# Interface mutations in a minibinder against a Pleosporineae hypersensitive response-inducing protein

The surface covered by this 94-residue helical minibinder consisted of neighbouring strands and an adjoining loop on its target, the hypersensitive response-inducing protein from Pleosporineae. All structures and binding effects described here were computed, and experiments would be needed to confirm them.

Target sequence: MQFFTTASLFAAAVASAAVMPRQETYTVFDVTNFSAECLSHGGACIYSFNVVQHNNGEFIPTECDNSVRGDGVLPALSNGQCKDSSRTFNVTKNADGTYTLSVTQPVTPSSDEEGSHTITADQIELNEDDQQVYVGPKNFTLQSAPSTISK

Starting binder sequence: SRLVRDLRGLGEQYFAQVPNPEFQRLREEYFRLVREFDRAQRLSRRERRRAARRIIRALRRMRRVFRRAGGLTAHQRRSLEVLFRFAIEDLEAV

In the starting model, binder helix 4 lay across the strands, meeting nonpolar target residues such as Leu39, Ala44 and Ile46 and polar ones such as Glu37, Ser67 and Arg69. Binder helix 1 faced the target loop around Ser40 and His41. Each mutant was built on the running best, initially the starting design, and compared with it.

## Mutant 1

With glutamate in place of Asp6 and valine in place of Ser79, the predicted effect on binding was stabilizing. On binder helix 1, Asp6 had only grazed the target loop, whereas Glu6 packed against target His41 and hydrogen-bonded to it and to the Gly42 backbone. On helix 4, Val79 retained the serine's contact with target Leu39, offering a nonpolar surface that plausibly suited leucine better. Either mutation could have been responsible, and both were carried forward.

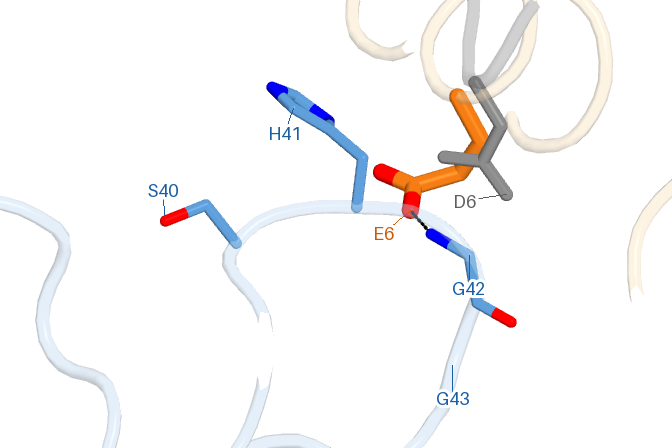
Glutamate (orange) in place of binder Asp6 (gray), with target Ser40, His41, Gly42 and Gly43 (blue). In every panel, a dashed line is a polar contact in that particular model; some don't hold up in repeat predictions, and the text doesn't count them.

## Mutant 2

Binding with lysine in place of Arg85 and tryptophan in place of Phe86 was predicted to worsen greatly. On binder helix 4, Lys85 lacked the arginine's hydrogen bond to target Ser67. Phe86 had covered target Gly43, Ala44, Ser67, Val68 and Arg69, with a backbone hydrogen bond to Arg69. Trp86 hydrogen-bonded to Ser67 but gave up Gly43, Val68 and the backbone bond, and binder Glu89 lost its salt bridge to target Arg69. The larger ring may have fitted poorly. Neither mutation was kept.

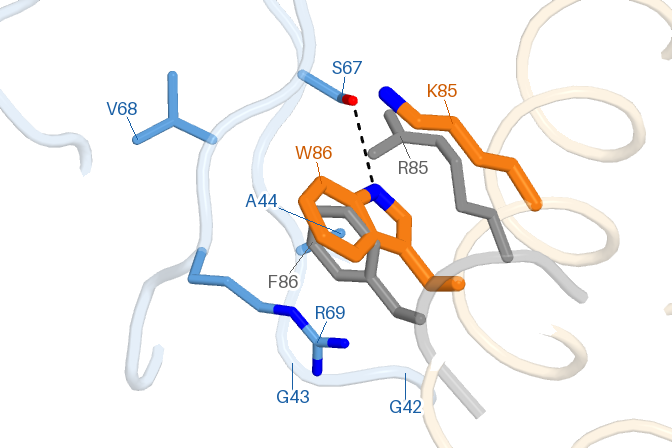
Lysine and tryptophan in place of binder Arg85 and Phe86, near target Ala44, Ser67 and Arg69.

## Mutant 3

Once glutamine was introduced in place of both Gly9 and Asp90, the modelled interaction weakened sharply. Binder Gly9 had lightly touched target His41, and binder Asp90 had formed a salt bridge with target Arg69. No reliable binding arrangement emerged, so loss of that charge pairing remained only a possible cause. The mutant was discarded.

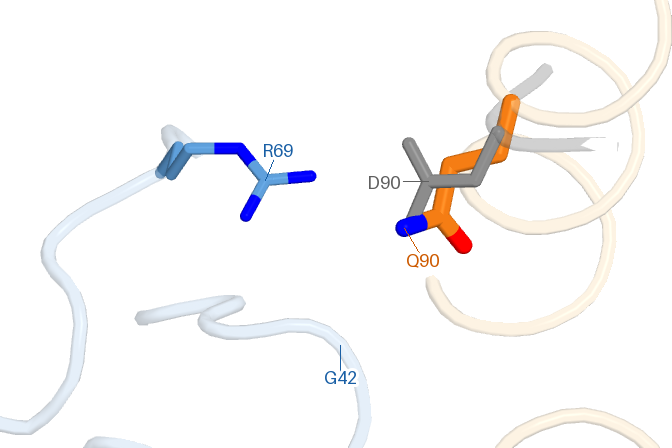
Glutamine in place of binder Asp90, with target Gly42 and Arg69.

## Mutant 4

For histidine in place of Val82 and aspartate in place of Phe86, the computed verdict was strongly destabilizing for binding. Binder Val82 had rested on target Ile46 and Ser67, beside the patch under binder Phe86. The mutant could not be placed with confidence and was dropped. Its polar side chains probably removed much of the hydrophobic contact made by helix 4.

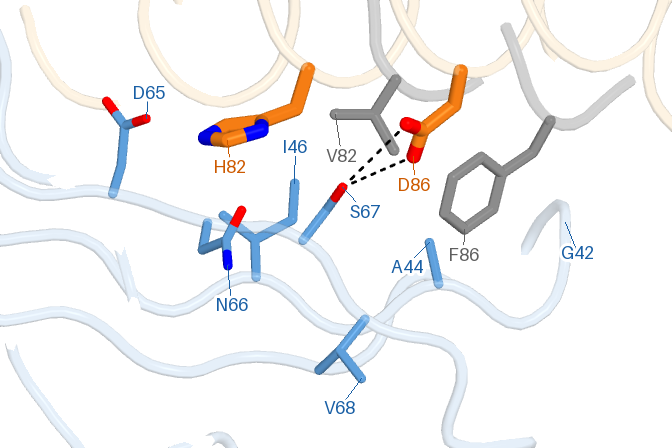
Histidine and aspartate in place of binder Val82 and Phe86, near target Ala44, Ile46 and Ser67.

## Mutant 5

Predicted binding with asparagine in place of Gly9 and tryptophan in place of Phe86 worsened markedly. Both mutations added bulk, the first beside target His41 and the second over the patch around target Ala44. Crowding was conceivable, but the model was too uncertain to show new contacts, and the running best stood.

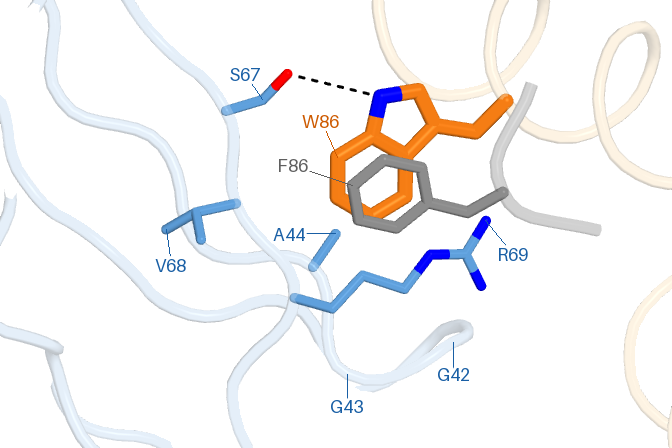
Tryptophan in place of binder Phe86, with target Gly42 to Ala44 and Ser67 to Arg69.

## Mutant 6

Once threonine in place of Leu10 and lysine in place of Ala74 were introduced, the predicted interaction strengthened. On binder helix 4, Ala74 had made no lasting target contact, whereas Lys74 formed a salt bridge with target Glu63. Nearby, binder Arg78 gained packing against target Asp65. On helix 1, Thr10 only brushed target His41 and Gly42, where leucine had packed against His41. The new charge pair seemed the likelier benefit, although neither mutation was tested alone. Both joined the running best.

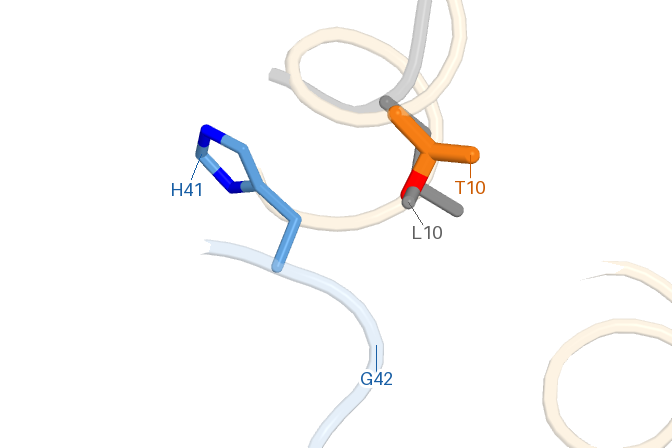
Threonine in place of binder Leu10, with target His41 and Gly42.

## Mutant 7

Tryptophan in place of both Val79 and Phe86 was computed to be strongly destabilizing for binding. Binder Trp79 kept the contact with target Leu39 and added packing and a hydrogen bond to Glu37, while binder Tyr14 also reached Leu39. Trp86 covered the same patch as phenylalanine but lost the backbone bond to target Arg69, and binder Arg78 left target Ile46. The bulky rings may have unsettled helix 4 despite the added contacts. Neither was retained.

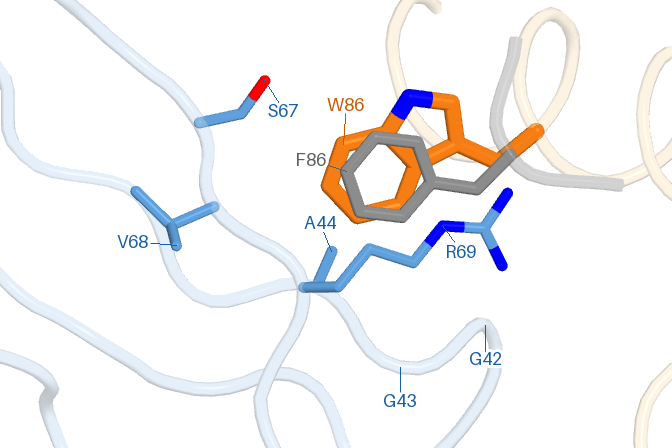
Tryptophan in place of binder Phe86, near target Gly43, Ala44, Ser67, Val68 and Arg69.

## Mutant 8

Binding with asparagine in place of Glu6 and tryptophan in place of Arg78 was predicted to be far weaker. Binder Asn6 scarcely reached target His41 and lost the bond to the Gly42 backbone. Binder Trp78 lay against target Ile46, Asp65 and Asn66 but could not reproduce the arginine's salt bridge to Asp65. Packing seemed a poor substitute for these polar contacts, and the mutant was set aside.

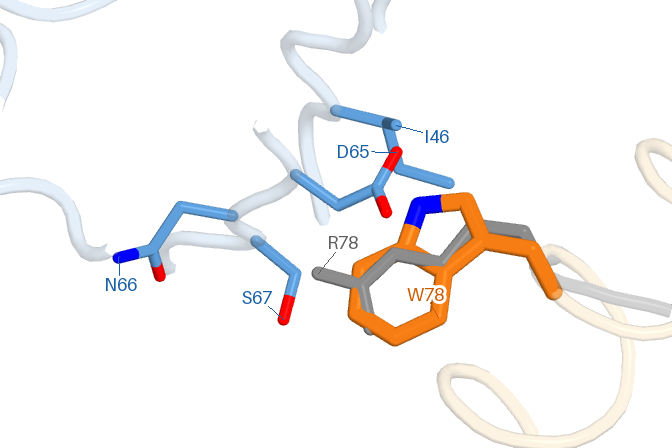
Tryptophan in place of binder Arg78, with target Ile46, Asp65, Asn66 and Ser67.

## Mutant 9

Once lysine stood in place of Glu6 and serine in place of Asp90, the modelled interaction weakened greatly. The binder lost acidic side chains that had engaged target His41, Gly42 and Arg69. Poorer charge complementarity was a reasonable inference, but no dependable complex was obtained. The running best was unchanged.

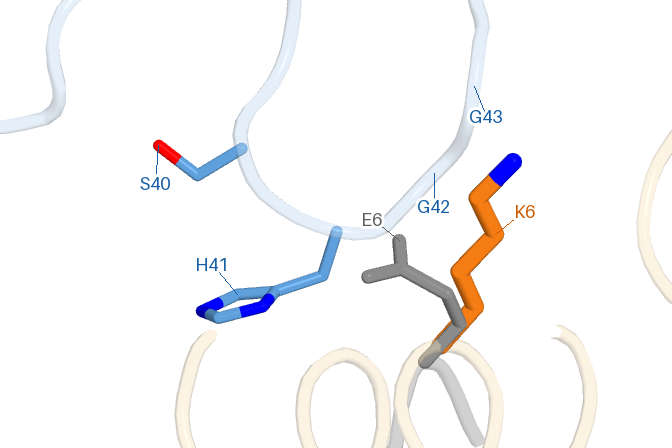
Lysine in place of binder Glu6, with target Ser40 to Gly43.

## Mutant 10

For methionine in place of Tyr14 and tryptophan in place of Asp90, the predicted effect was strongly destabilizing. Binder Tyr14 had packed against target Ser40 and His41 and hydrogen-bonded to the Ser40 backbone; Met14, with neither ring nor hydroxyl, made no persistent contact. Binder Trp90 merely skimmed target Gly42 and Arg69, forfeiting the salt bridge. Binder Glu6 and Gln13 also lost contacts with target His41, suggesting a looser hold on the whole loop. Both mutations were dropped.

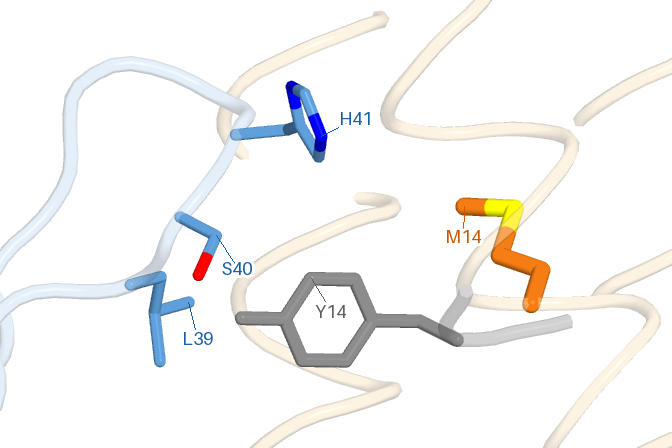
Methionine in place of binder Tyr14, with target Leu39, Ser40 and His41.

## Mutant 11

Computed binding with isoleucine in place of Tyr14 and serine in place of Val82 worsened. Binder Ile14 lost the tyrosine's loop contacts, and Ser82 exchanged packing on target Ile46 and Ser67 for a hydrogen bond to Ser67. The binder shifted, bringing its Arg2, Arg5 and Glu6 against target Gly42, His41 and Leu39, respectively, while its Gln13 left His41 and its Leu83 left Leu39. The new contacts apparently did not compensate, and the mutant was not kept.

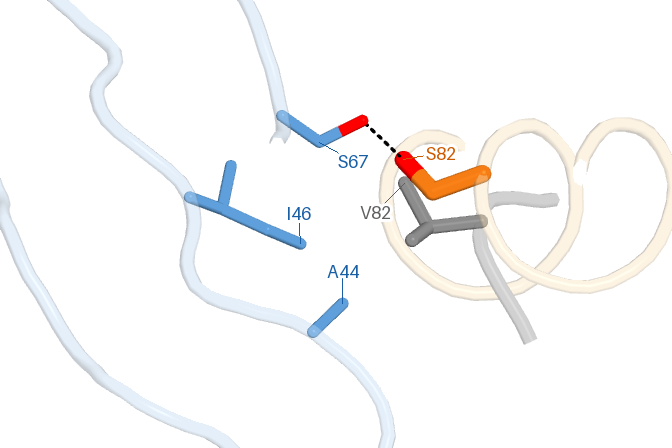
Serine in place of binder Val82, with target Ala44, Ile46 and Ser67.

## Mutant 12

Once glutamine in place of Glu6 and alanine in place of Gly9 were introduced, the predicted interaction weakened sharply. Binder Ala9 packed against target His41, which glycine had hardly touched, but neutral Gln6 only grazed His41 and Gly43 and lost the Gly42 bond. Binder Phe86 also lost target Gly43 and its backbone bond to Arg69. Either the missing charge or the added methyl group might have displaced the binder. Neither mutation was adopted.

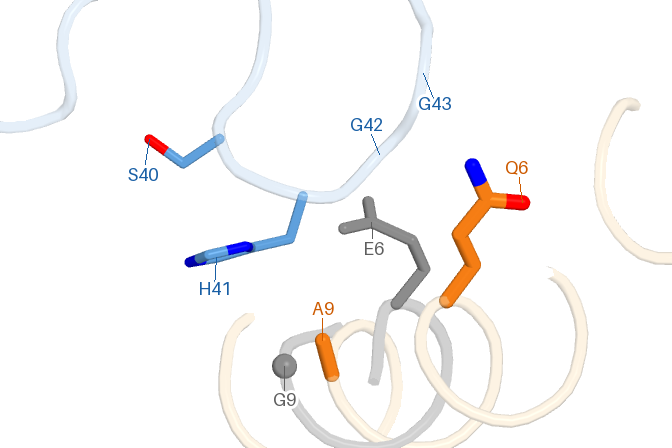
Glutamine and alanine in place of binder Glu6 and Gly9, with target Ser40 to Gly43.

## Mutant 13

Tyrosine in place of Glu6 with asparagine in place of Leu83 was computed to be highly destabilizing for binding. Binder Leu83 had lain against target Leu39, a nonpolar partner unlikely to suit asparagine, while tyrosine put a large neutral ring where glutamate had bonded to the loop. These explanations stayed tentative because the binder's placement was uncertain. The mutant was discarded.

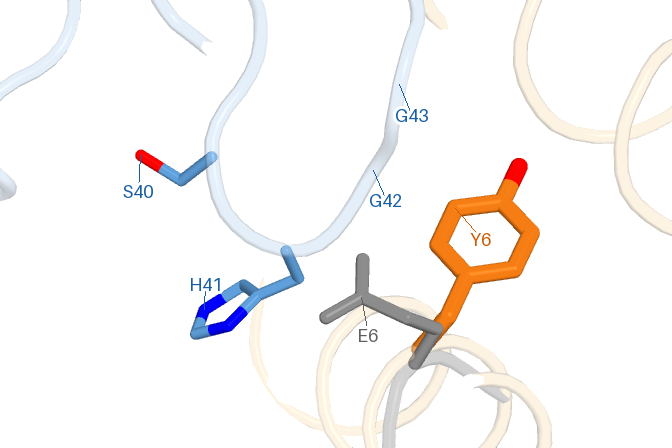
Tyrosine in place of binder Glu6, with target Ser40 to Gly43.

## Mutant 14

Binding with phenylalanine in place of His75 and asparagine in place of Phe86 was predicted to worsen. Binder Phe75 traded a hydrogen bond to target Glu37 for packing against Ser35, Glu37 and Ser48. Binder Asn86 bonded to the target Gly42 backbone and touched Arg69 but vacated most of the aromatic ring's patch, a likely cost. Target His41 hydrogen-bonded to binder Glu6 instead of Gln13. The running best was retained.

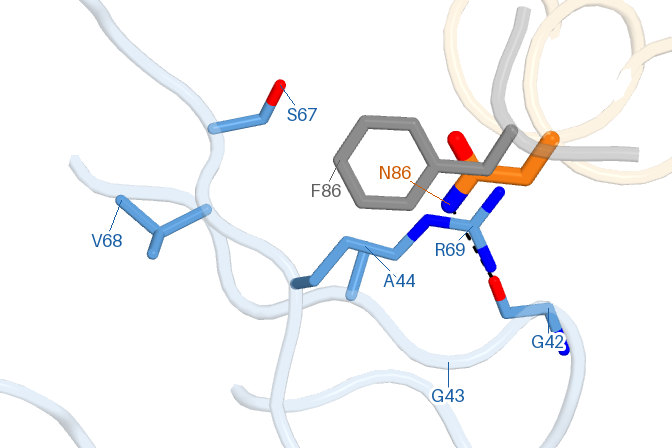
Asparagine in place of binder Phe86, near target Gly42, Ala44, Ser67 and Arg69.

## Mutant 15

Once aspartate was restored in place of Glu6 and glutamate put in place of Tyr14, the modelled interaction weakened. Binder Asp6 here preserved the contacts with target His41 and Gly42, so the longer glutamate was not required to reach them. Binder Glu14 hydrogen-bonded to His41 but lost the tyrosine's packing and Ser40 bond, perhaps the greater cost. Target His41 also lost its bond to binder Gln13 and gained contact with binder Leu83. The mutant was dropped.

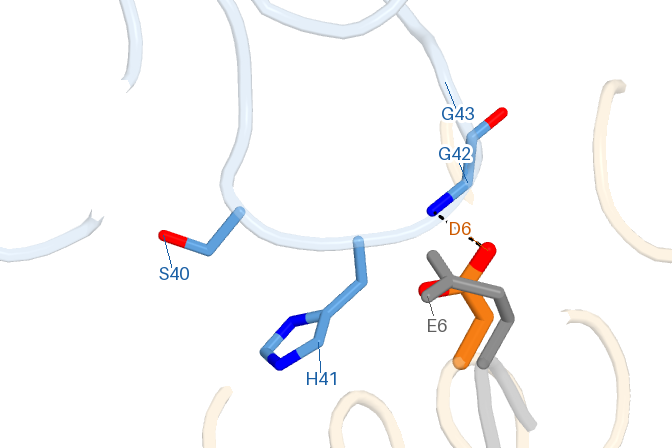
Aspartate in place of binder Glu6, with target Ser40 to Gly43.

## Mutant 16

For alanine in place of both Gln13 and Tyr14, the computed verdict was strongly destabilizing. These helix 1 residues had together held target Ser40 and His41 through hydrogen bonds and packing, of which only a faint contact between Ala13 and His41 remained. Binder Leu83 gained target His41, while binder Arg78 lost packing on target Asp65. Methyl groups were presumably too short and nonpolar to hold the loop. Neither alanine was kept.

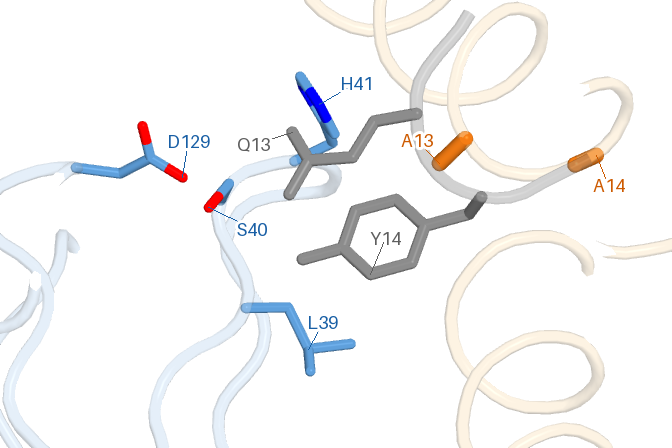
Alanine in place of binder Gln13 and Tyr14, with target Leu39, Ser40, His41 and Asp129.

## Mutant 17

Predicted binding with isoleucine in place of Gly9 and glutamine in place of Arg78 worsened greatly. Binder Gln78 bonded to target Ser48, abandoning Ile46 and the Asp65 salt bridge, and binder His75 gained packing on target Glu37. Binder Ile9 packed against target His41, which now bonded to binder Thr10 and lost Gln13, while the bond from binder Tyr14 to target Ser40 moved off the backbone. Lost charge pairing or crowding at the loop could have been responsible. The mutant was set aside.

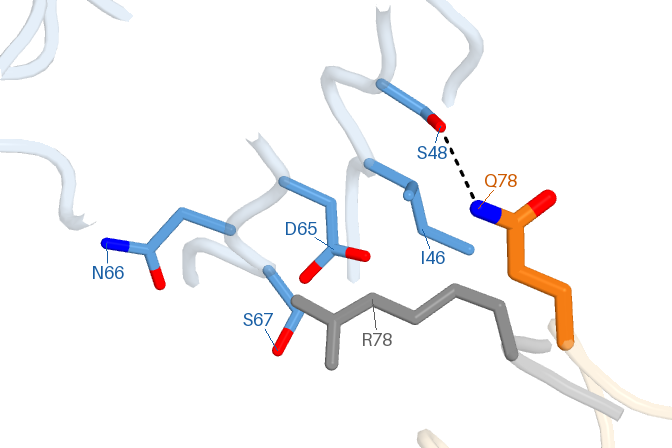
Glutamine in place of binder Arg78, near target Ile46, Ser48 and Asp65.

## Mutant 18

Once tyrosine in place of Lys74 and glutamine in place of Asp90 were introduced, the computed interaction weakened markedly. Binder Tyr74 only brushed target Glu63, and binder Gln90 only target Gly42, so the salt bridges from both positions disappeared. Binder Arg78 paired with Glu63 but left target Ile46, binder Tyr14 lost packing on target Ser40, and binder Phe86 lost its backbone bond to target Arg69. The original charges may have helped keep helix 4 aligned. Neither mutation was carried forward.

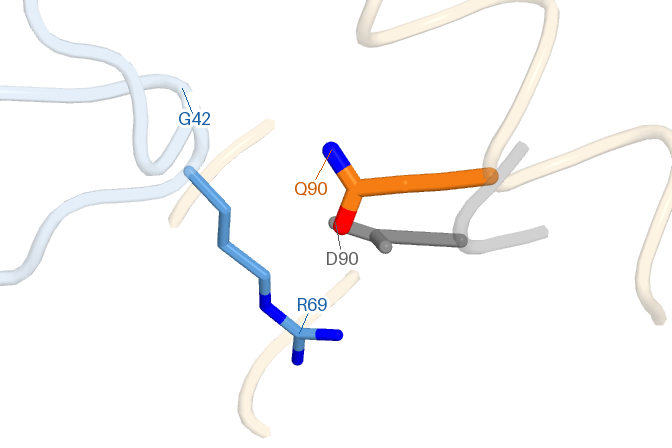
Glutamine in place of binder Asp90, with target Gly42 and Arg69.

## Final design and target preferences

The overall best was mutant 6, which carried Glu6, Thr10, Lys74 and Val79 and was predicted to bind far better than the starting design, with a confidently modelled interface.

Final binder sequence: SRLVRELRGTGEQYFAQVPNPEFQRLREEYFRLVREFDRAQRLSRRERRRAARRIIRALRRMRRVFRRAGGLTKHQRRVLEVLFRFAIEDLEAV

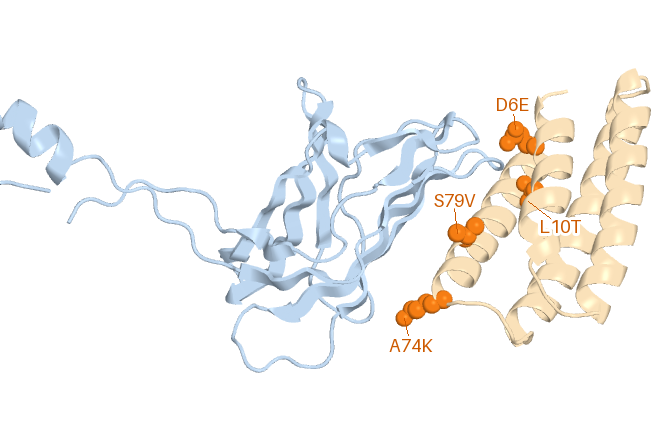
The final complex, with the target in pale blue, the binder in pale orange and side chains that differ from the start as orange spheres.

Because mutations came in pairs, preferences at single positions remained inferences. On binder helix 4, the predictions favored a nonpolar centre of moderate bulk: Val79 and Leu83 against target Leu39, Val82 against target Ile46, and Phe86 over the patch around target Ala44 and Val68. They favored complementary charges on either side, with binder Lys74 and Arg78 facing target Glu63 and Asp65, and binder Glu89 and Asp90 facing target Arg69. For the target loop from Ser40 to Gly42, they favored an acidic side chain at binder position 6, glycine at 9, a hydrogen-bonding glutamine at 13 and tyrosine at 14. They disfavored mutants that put tryptophan or polar residues in the nonpolar centre, neutralized the flanking charges, enlarged binder Gly9 or replaced binder Tyr14, even when new contacts appeared.